Mutations in a nanobody directed at the Fic protein

The target is the bacterial cell filamentation protein Fic.

Target sequence: MSDKPAGEILLYETEDGHTRVECRFVDETIWLSQSLIAELFGVSVKTANEHLKNIYDSGELRPEATIRKFRIVQMEGKRQVARNIDHYNLEAKQLKGLRNEA

Starting nanobody sequence: QWQLVESGGGLVQAGGSLRLSCTASGFAGGILLMGWYRQTAGNEREWVALITPGGKPYYADSVKGRFTISRDNAKNTVYLQMNSLKPEDTAVYYCTAVGSNGSGRFHQYWGQGTPVTVSS

Predicted structure:
């Protein structure tokens, strides 16, 4: 019985103990959800979203090559819920601006 | 020419402690996450702990309250302090990093592993 999706997954629990935030590895690189980006840089999800919007609005990255949906199973109360969540394939330079937000 | 070098594994009696270390080098594009997984024979690698660049730790339920992950950014080193060890903690412990070796893209990298044996 295999429960692995495509690529290797880096999993961790959030502070509530029931939510997993996943990195997806496709083509030997990672794909980050907005929530994981926010966690990594100590910013709000709103801030991570605004940063991503600025990248795509400026044309720095093409959405079709750098955004994919992956199915994530999360606990909501006592239930498992599957959702398709956007993940972003970013390079170090795209993430540098988040570290310099202030 | 990235490296992840683990140390600190060994044989310890149940109830004892070990401290694992992992030093990273060659990640010119930076490191997004560091942490530890463990693996027993015939099983997939199991997540143990992760730490963010800002030092926020996350733990698997099986180790909460017993293990502490910490980070020394000046040395590019992450530590796993393992207390109150149980025989079921016996595994090969792998350091992992999500980082960039200078290509611009981020990947997940693995150390060679350090064995930990907890005897009863």
């Amino acid at each position: 019985m295999s429960d692995k999706p495509a690529g290797e997954i880096l999993l961790y629990e959030t502070e509530d103990g029931h939510t997993r935030v996943e990195c997806r590895f496709v083509d030997e690189t990672i794909w980050l959800s907005q929530s994981l980006i926010a966690e990594l840089f100590g910013v709000s999800v709103k801030t991570a979203n605004e940063h991503l919007k600025n990248i795509y609005d400026s044309g720095e990255l093409r959405p079709e090559a750098t955004i994919r949906k992956f199915r994530i199973v999360q606990m909501e109360g006592k239930r498992q819920v599957a959702r398709n969540i956007d993940h972003y394939n970013l390079e170090a330079k795209q993430l540098k601006g988040l570290r310099n937000e202030a | 020419q990235w490296q992840l070098v683990e140390s600190g594994g060994g044989l310890v009696q149940a109830g004892g402690s070990l401290r694992l270390s992992c030093t990273a080098s060659g990640f010119a594009g930076g490191i997004l996450l560091m942490g530890w997984y463990r693996q027993t024979a015939g099983n997939e690698r199991e997540w143990v702990a992760l730490i963010t660049p800002g030092g926020k730790p996350y733990y698997a339920d099986s180790v909460k309250g017993r293990f502490t992950i910490s980070r020394d950014n000046a040395k590019n080193t992450v530590y796993l302090q393992m207390n109150s060890l149980k025989p079921e903690d016996t595994a090969v412990y792998y350091c992992t990093a999500v980082g960039s070796n200078g290509s611009g893209r981020f990947h997940q990298y693995w150390g060679q592993g350090t064995p930990v044996t907890v005897s009863s």

All structures and outcomes here are computed, so each verdict on binding describes a predicted interface that no experiment has tested.

1. The mutation is P to L at position 53, in the nanobody's CDR2, where proline only grazes target L40. It is predicted to be beneficial, and the mutant becomes the parent sequence, on which further mutations are made. L53 rests against target F41 and R99, and both it and binder G54 form backbone hydrogen bonds with target L40. The backbone of binder G29 bonds to target R99, while CDR3 gives up some contacts. Proline is rigid and lacks an amide hydrogen, so removing it probably lets CDR2 settle against the target backbone.

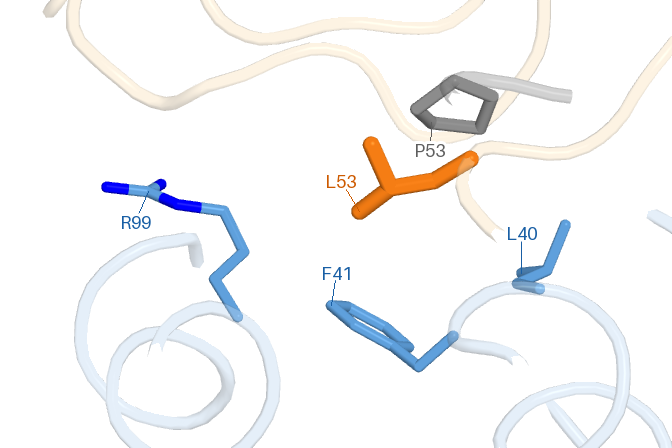
P to L at position 53 beside target L40, F41 and R99, with the old side chain gray, the new one orange and target residues blue. Each close-up shows one of several predicted models, with close polar atoms joined by dashes; the description keeps to bonds found in a majority of the models.

2. This mutant combines L to W at position 33 in CDR1 with G to A at position 104 in CDR3. L33 lies against target L40, and G104 shares a backbone hydrogen bond with target A92. Computed binding goes down sharply, and both mutations are dropped. The mutant cannot be placed reliably on the target, so no contacts explain the loss, although either larger side chain might crowd the interface.

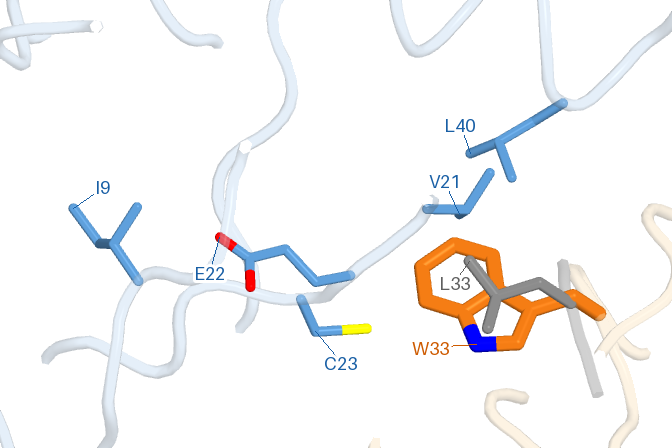
L to W at position 33, with target I9, V21, C23 and L40.

3. G to D at position 54 alters the CDR2 glycine that bonds to the backbone of target L40. The mutant scores below the parent sequence and is set aside. D54 touches target G42, but the backbone bond is gone, as is the one between binder G29 and target R99. A larger, charged side chain may fit poorly where the two backbones come so close.

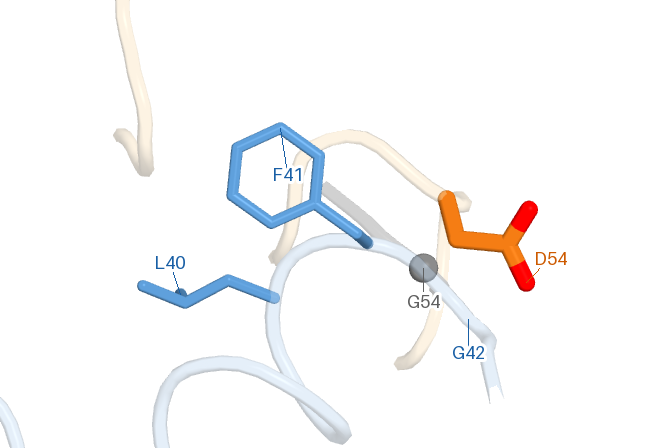
G to D at position 54, with target L40, F41 and G42.

4. The mutations are G to L at position 54 and, in CDR3, V to W at position 98 and H to Y at position 107. G54 bonds to target L40, V98 contacts target I9 and F25, and H107 brushes target F25 and E28. The modelled interaction gets weaker, and the parent sequence stands. The nanobody shifts, bringing L54 onto target F41, W98 onto target I9 and I30, and Y107 onto target E28 and T29. CDR3 gains hydrogen bonds, but CDR2 loses its backbone bonds to target L40. The added bulk may unseat CDR2, though no single mutation can be blamed.

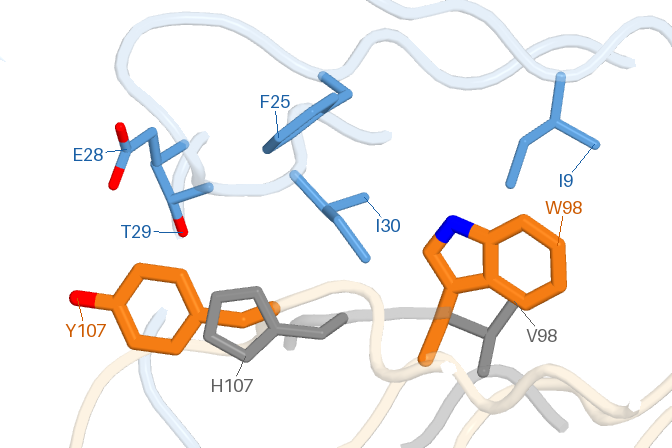
V to W at position 98 and H to Y at position 107, with target I9, F25, E28, T29 and I30.

5. V to L at position 98 lengthens the side chain that meets target I9 and F25. The mutation is predicted to be neutral and is not kept. L98 contacts target I9 and I30, apparently trading one hydrophobic partner for a comparable one.

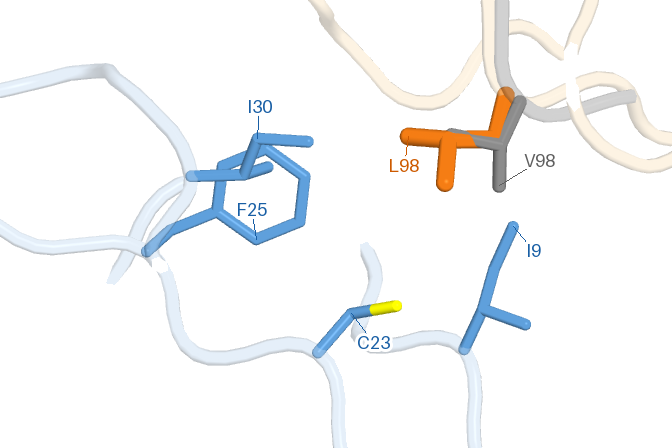
V to L at position 98, with target I9, C23, F25 and I30.

6. K to R at position 56 in CDR2 accompanies Q to R at position 108 in CDR3. K56 forms a salt bridge with target E39, and Q108 leans on target I9. Computed binding holds roughly steady, leaving the parent sequence in place. R56 preserves the salt bridge, while R108 forms another with target E8 and touches target L10 and F25. The new ion pair may only repay the cost of displacing water from its charges.

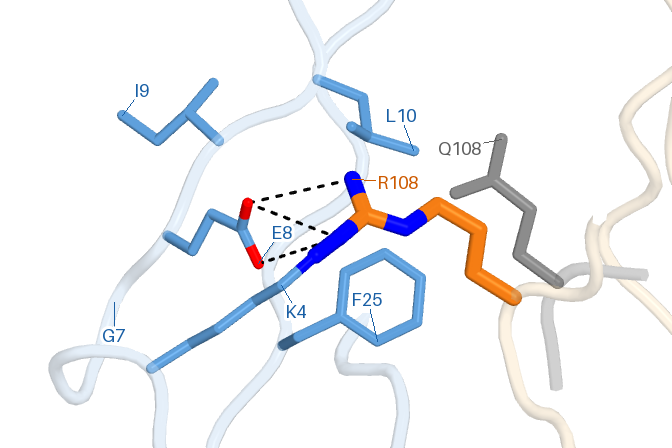
Q to R at position 108, with target E8, I9, L10 and F25.

7. This mutant carries G to D at position 30 and L to E at position 33 in CDR1, plus Y to W at position 58 in CDR2. G30 just reaches target R99, L33 contacts target L40, and Y58 hydrogen-bonds to target E39. The combination is predicted to be deleterious and is discarded. D30 gains a salt bridge with target R99, E33 lies against target L10, and W58 meets target E13 and T14 without the tyrosine's hydrogen bond. Losing that bond and putting a charge at a hydrophobic contact could each outweigh the new bridge.

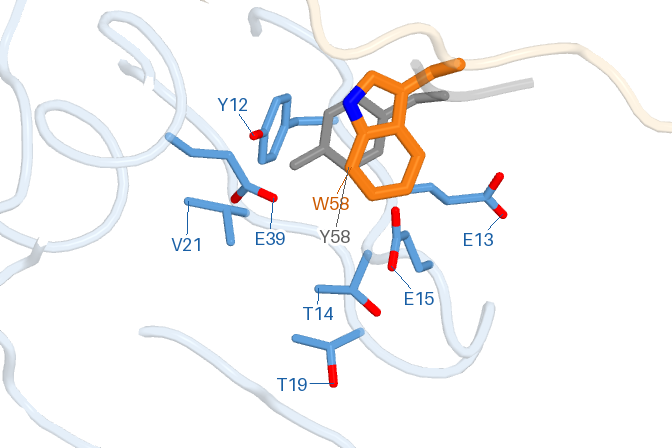
Y to W at position 58, with target E13, T14 and E39 among the residues shown.

8. S to Y at position 100 and Q to F at position 108 place aromatic rings in CDR3. S100 has only marginal contact with target A92, and Q108 sits against target I9. The mutant scores far below the parent sequence and goes no further. No dependable bound arrangement emerges, so the cause remains unclear.

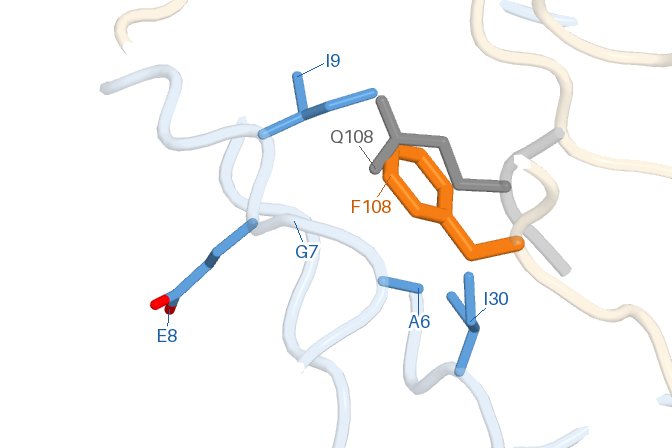
Q to F at position 108, with target G7, E8, I9 and I30.

9. In CDR2, T to L at position 52 is paired with G to S at position 54. T52 contacts target E39 and L40 and hydrogen-bonds to the backbone of the former, while G54 bonds to the backbone of the latter. Computed binding goes up, and both mutations enter the parent sequence. L52 keeps the packing without the hydrogen bond. S54 retains the backbone bond to target L40, and its hydroxyl bonds to the backbone of target E39. Binder G29 and L53 lose their backbone bonds to the target. The mutations may cooperate, with a small serine taking over the threonine's polar role as leucine adds nonpolar surface.

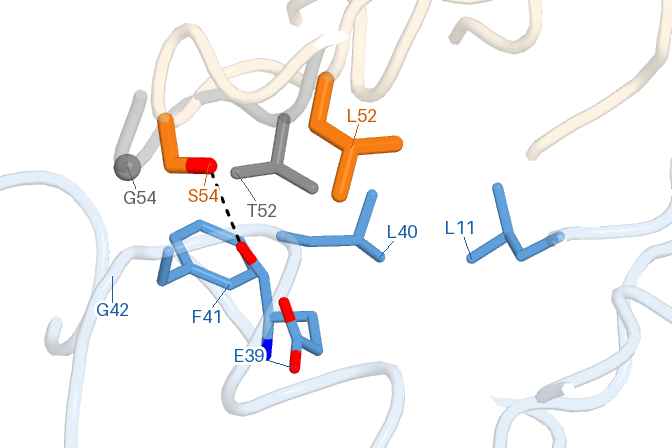
T to L at position 52 and G to S at position 54, with target E39, L40, F41 and G42.

10. The mutations are I to P at position 31 in CDR1 and F to Y at position 106 in CDR3. I31 has no lasting target contact, whereas F106 nestles among target I30, E91, A92 and L95 and bonds through its backbone to target T29. The modelled interaction is essentially unchanged, and neither is adopted. P31 also has no regular partner. Y106 keeps the ring's packing but loses the backbone bond, while binder G29 and G30 gain backbone bonds to target R99. The site seems to accept either ring.

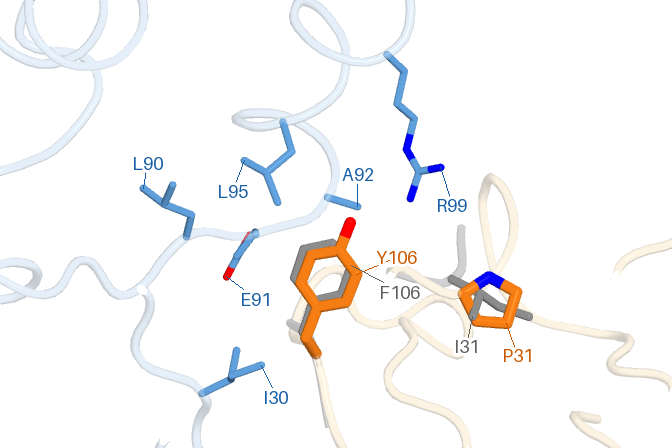
F to Y at position 106 and I to P at position 31, with target I30, E91, A92, L95 and R99.

11. G to N at position 29 joins L to K at position 33, both in CDR1. G29 skims target A92, and L33 fits against target I9 and L40. The modelled interaction gets much weaker, so the parent sequence is retained. N29 makes only glancing contact with target R99, as does K33 with target C23. Exchanging leucine's hydrophobic packing for a charge is a likely cause, though the asparagine may contribute.

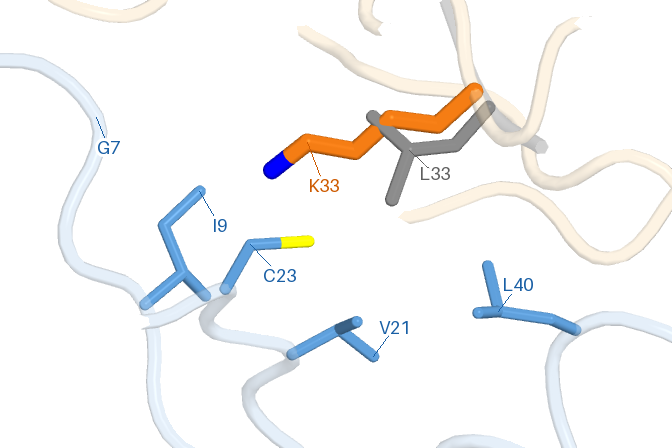
L to K at position 33, with target I9, V21, C23 and L40.

12. A to T at position 28 in CDR1 comes with F to Y at position 106 and H to R at position 107. A28 has no consistent target partner, F106 contacts target I30, E91, A92 and L95, and H107 hydrogen-bonds to the backbone of target E28. The mutant scores about level with the parent sequence and is not carried forward. T28 remains unengaged, Y106 packs as phenylalanine does, and R107 reproduces the histidine's bond, which probably explains why little changes.

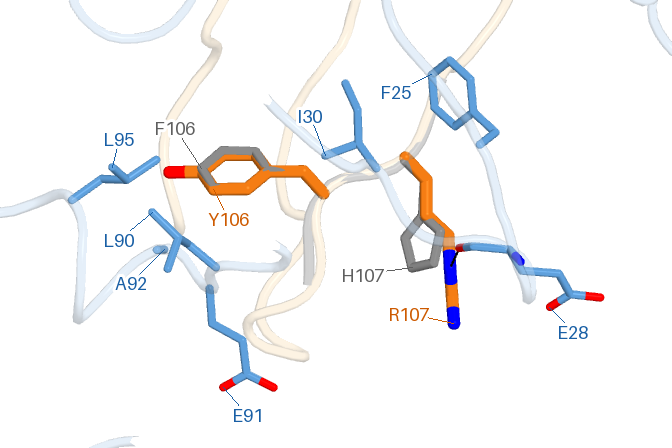
F to Y at position 106 and H to R at position 107, with target E28, I30, E91, A92 and L95.

13. L to A at position 53 and Y to L at position 58 shrink two CDR2 side chains. L53 touches target F41, while Y58 contacts target L11 and T14 and hydrogen-bonds to target E39. Together they are predicted to be neutral, and the parent sequence stays. A53 makes a backbone bond with target L40, L58 meets target Y12, and binder framework residue W47 picks up target L11. These gains may offset the losses, and the result hints that the earlier benefit at position 53 owes more to removing proline than to adding leucine.

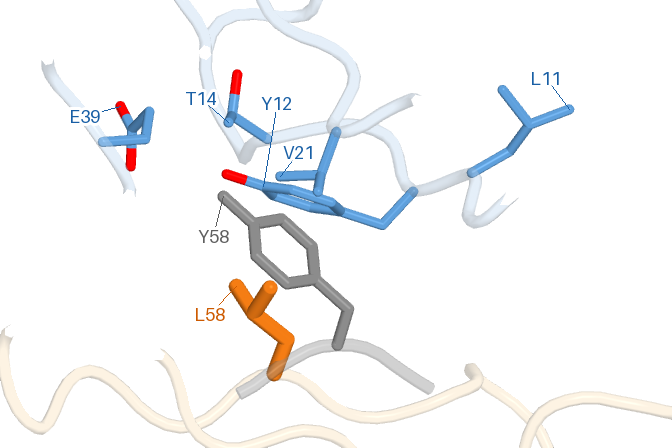
Y to L at position 58, with target L11, Y12, T14 and E39.

14. This mutant has L to V at position 33, L to Y at position 53 and S to H at position 54. L33 contacts target I9 and L40, L53 contacts target F41, and S54 bonds to the backbones of target E39 and L40. Computed binding goes down, and the set is rejected. V33 scarcely reaches the leucine's partners. Y53 lies against target F41 and R99, hydrogen-bonding to the latter. H54 touches target F41 and G42 and keeps the bond to target L40, but not to E39. Looser packing at position 33 or loss of the small serine could account for the decline.

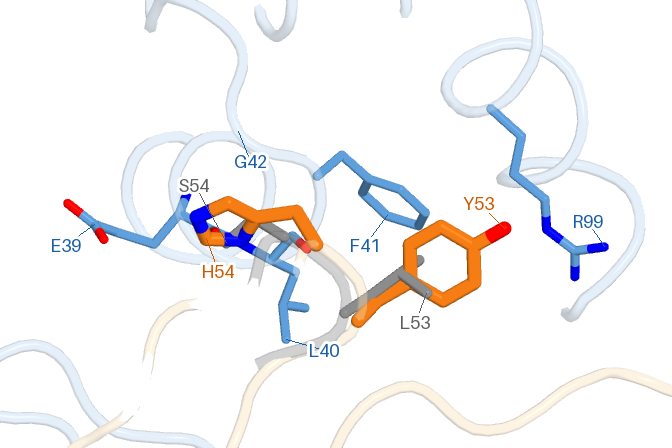
S to H at position 54 and L to Y at position 53, with target E39, L40, F41, G42 and R99.

15. Q to R at position 108 is made alone, at a glutamine that now rests on target F25. The modelled interaction is about as strong as before, and glutamine stays. R108 hydrogen-bonds to the backbone of target G7 and contacts target I9 and F25, while binder R105 gains a salt bridge with target E91. The added contacts do not explain the flat result.

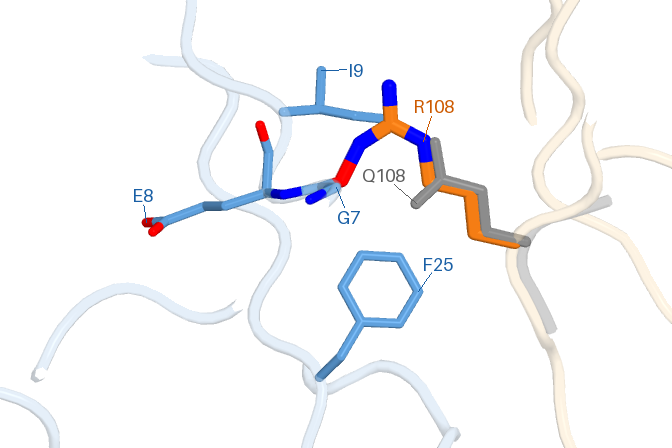
Q to R at position 108, with target G7, E8, I9 and F25.

16. L to Y at position 53 is combined with F to Y at position 106 and Q to N at position 108. L53 touches target F41, F106 sits among target I30, E91, A92 and L95 with a backbone bond to target T29, and Q108 meets target F25. The mutant scores above the parent sequence and replaces it. Y53 spans target F41 and R99. Y106 keeps the ring's packing and loses the backbone bond, but hydrogen-bonds to target R99. N108 bonds to the backbone of target G7 and contacts target I9 and F25. The two tyrosines may help by engaging the same arginine, but no mutation is isolated, and each tyrosine has also appeared in a mutant with no predicted gain.

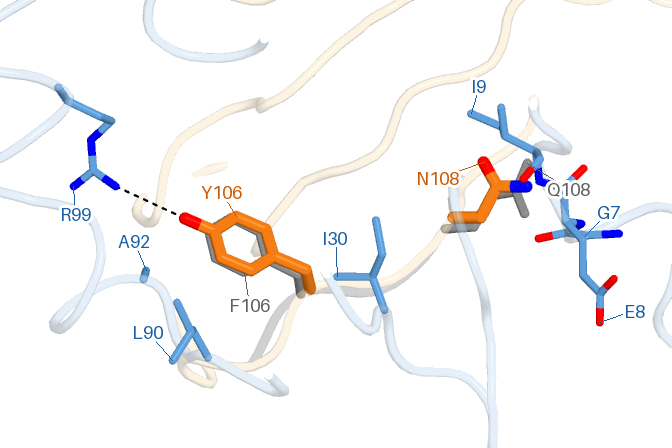
F to Y at position 106 and Q to N at position 108, with target G7, I9, I30, A92 and R99.

Mutant 16 is the best design overall, differing from the start by L52, Y53, S54, Y106 and N108. It scores far above the starting nanobody, and its interface is predicted with moderate confidence.

Final nanobody sequence: QWQLVESGGGLVQAGGSLRLSCTASGFAGGILLMGWYRQTAGNEREWVALILYSGKPYYADSVKGRFTISRDNAKNTVYLQMNSLKPEDTAVYYCTAVGSNGSGRYHNYWGQGTPVTVSS

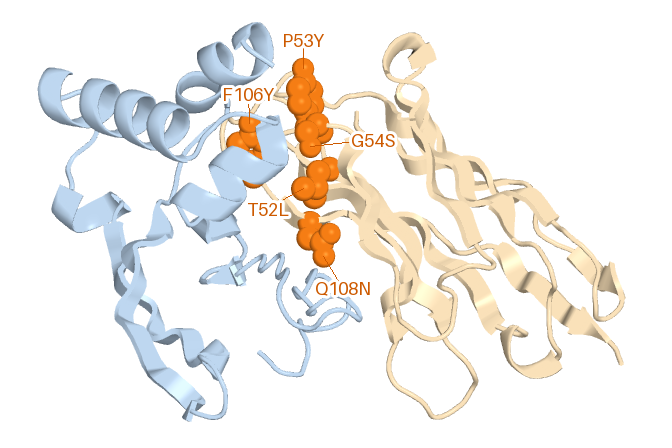
The whole final complex, with the target pale blue, the nanobody pale orange and side chains that differ from the start as orange spheres.

The predictions favor a binder whose CDR2 lies close along target E39, L40 and F41. That means no proline at binder position 53, where leucine or tyrosine can cover target F41, and a small residue at 54, preferably serine paired with leucine at 52. Lysine or arginine at binder position 56 supplies a salt bridge to target E39. In CDR1, leucine is favored at position 33, against target I9 and L40. Every mutant replacing it scores lower, although each carries other mutations too.

In CDR3, the predictions favor an aromatic ring at position 106 among target I30, A92 and L95, and valine or leucine at 98 against target I9. The best model also has binder G104 bonded to the backbone of target A92, and polar side chains at 107 and 108 reaching the backbones of target E28 and G7. The changes to avoid, judged mostly from combined mutations, are a charged, bulkier or shorter residue at binder position 33, aspartate or a large side chain at 54, and several bulky additions to CDR3 at once. Extra salt bridges bring no evident predicted gain, whereas the favored mutants combine close nonpolar packing with hydrogen bonds to the target's backbone.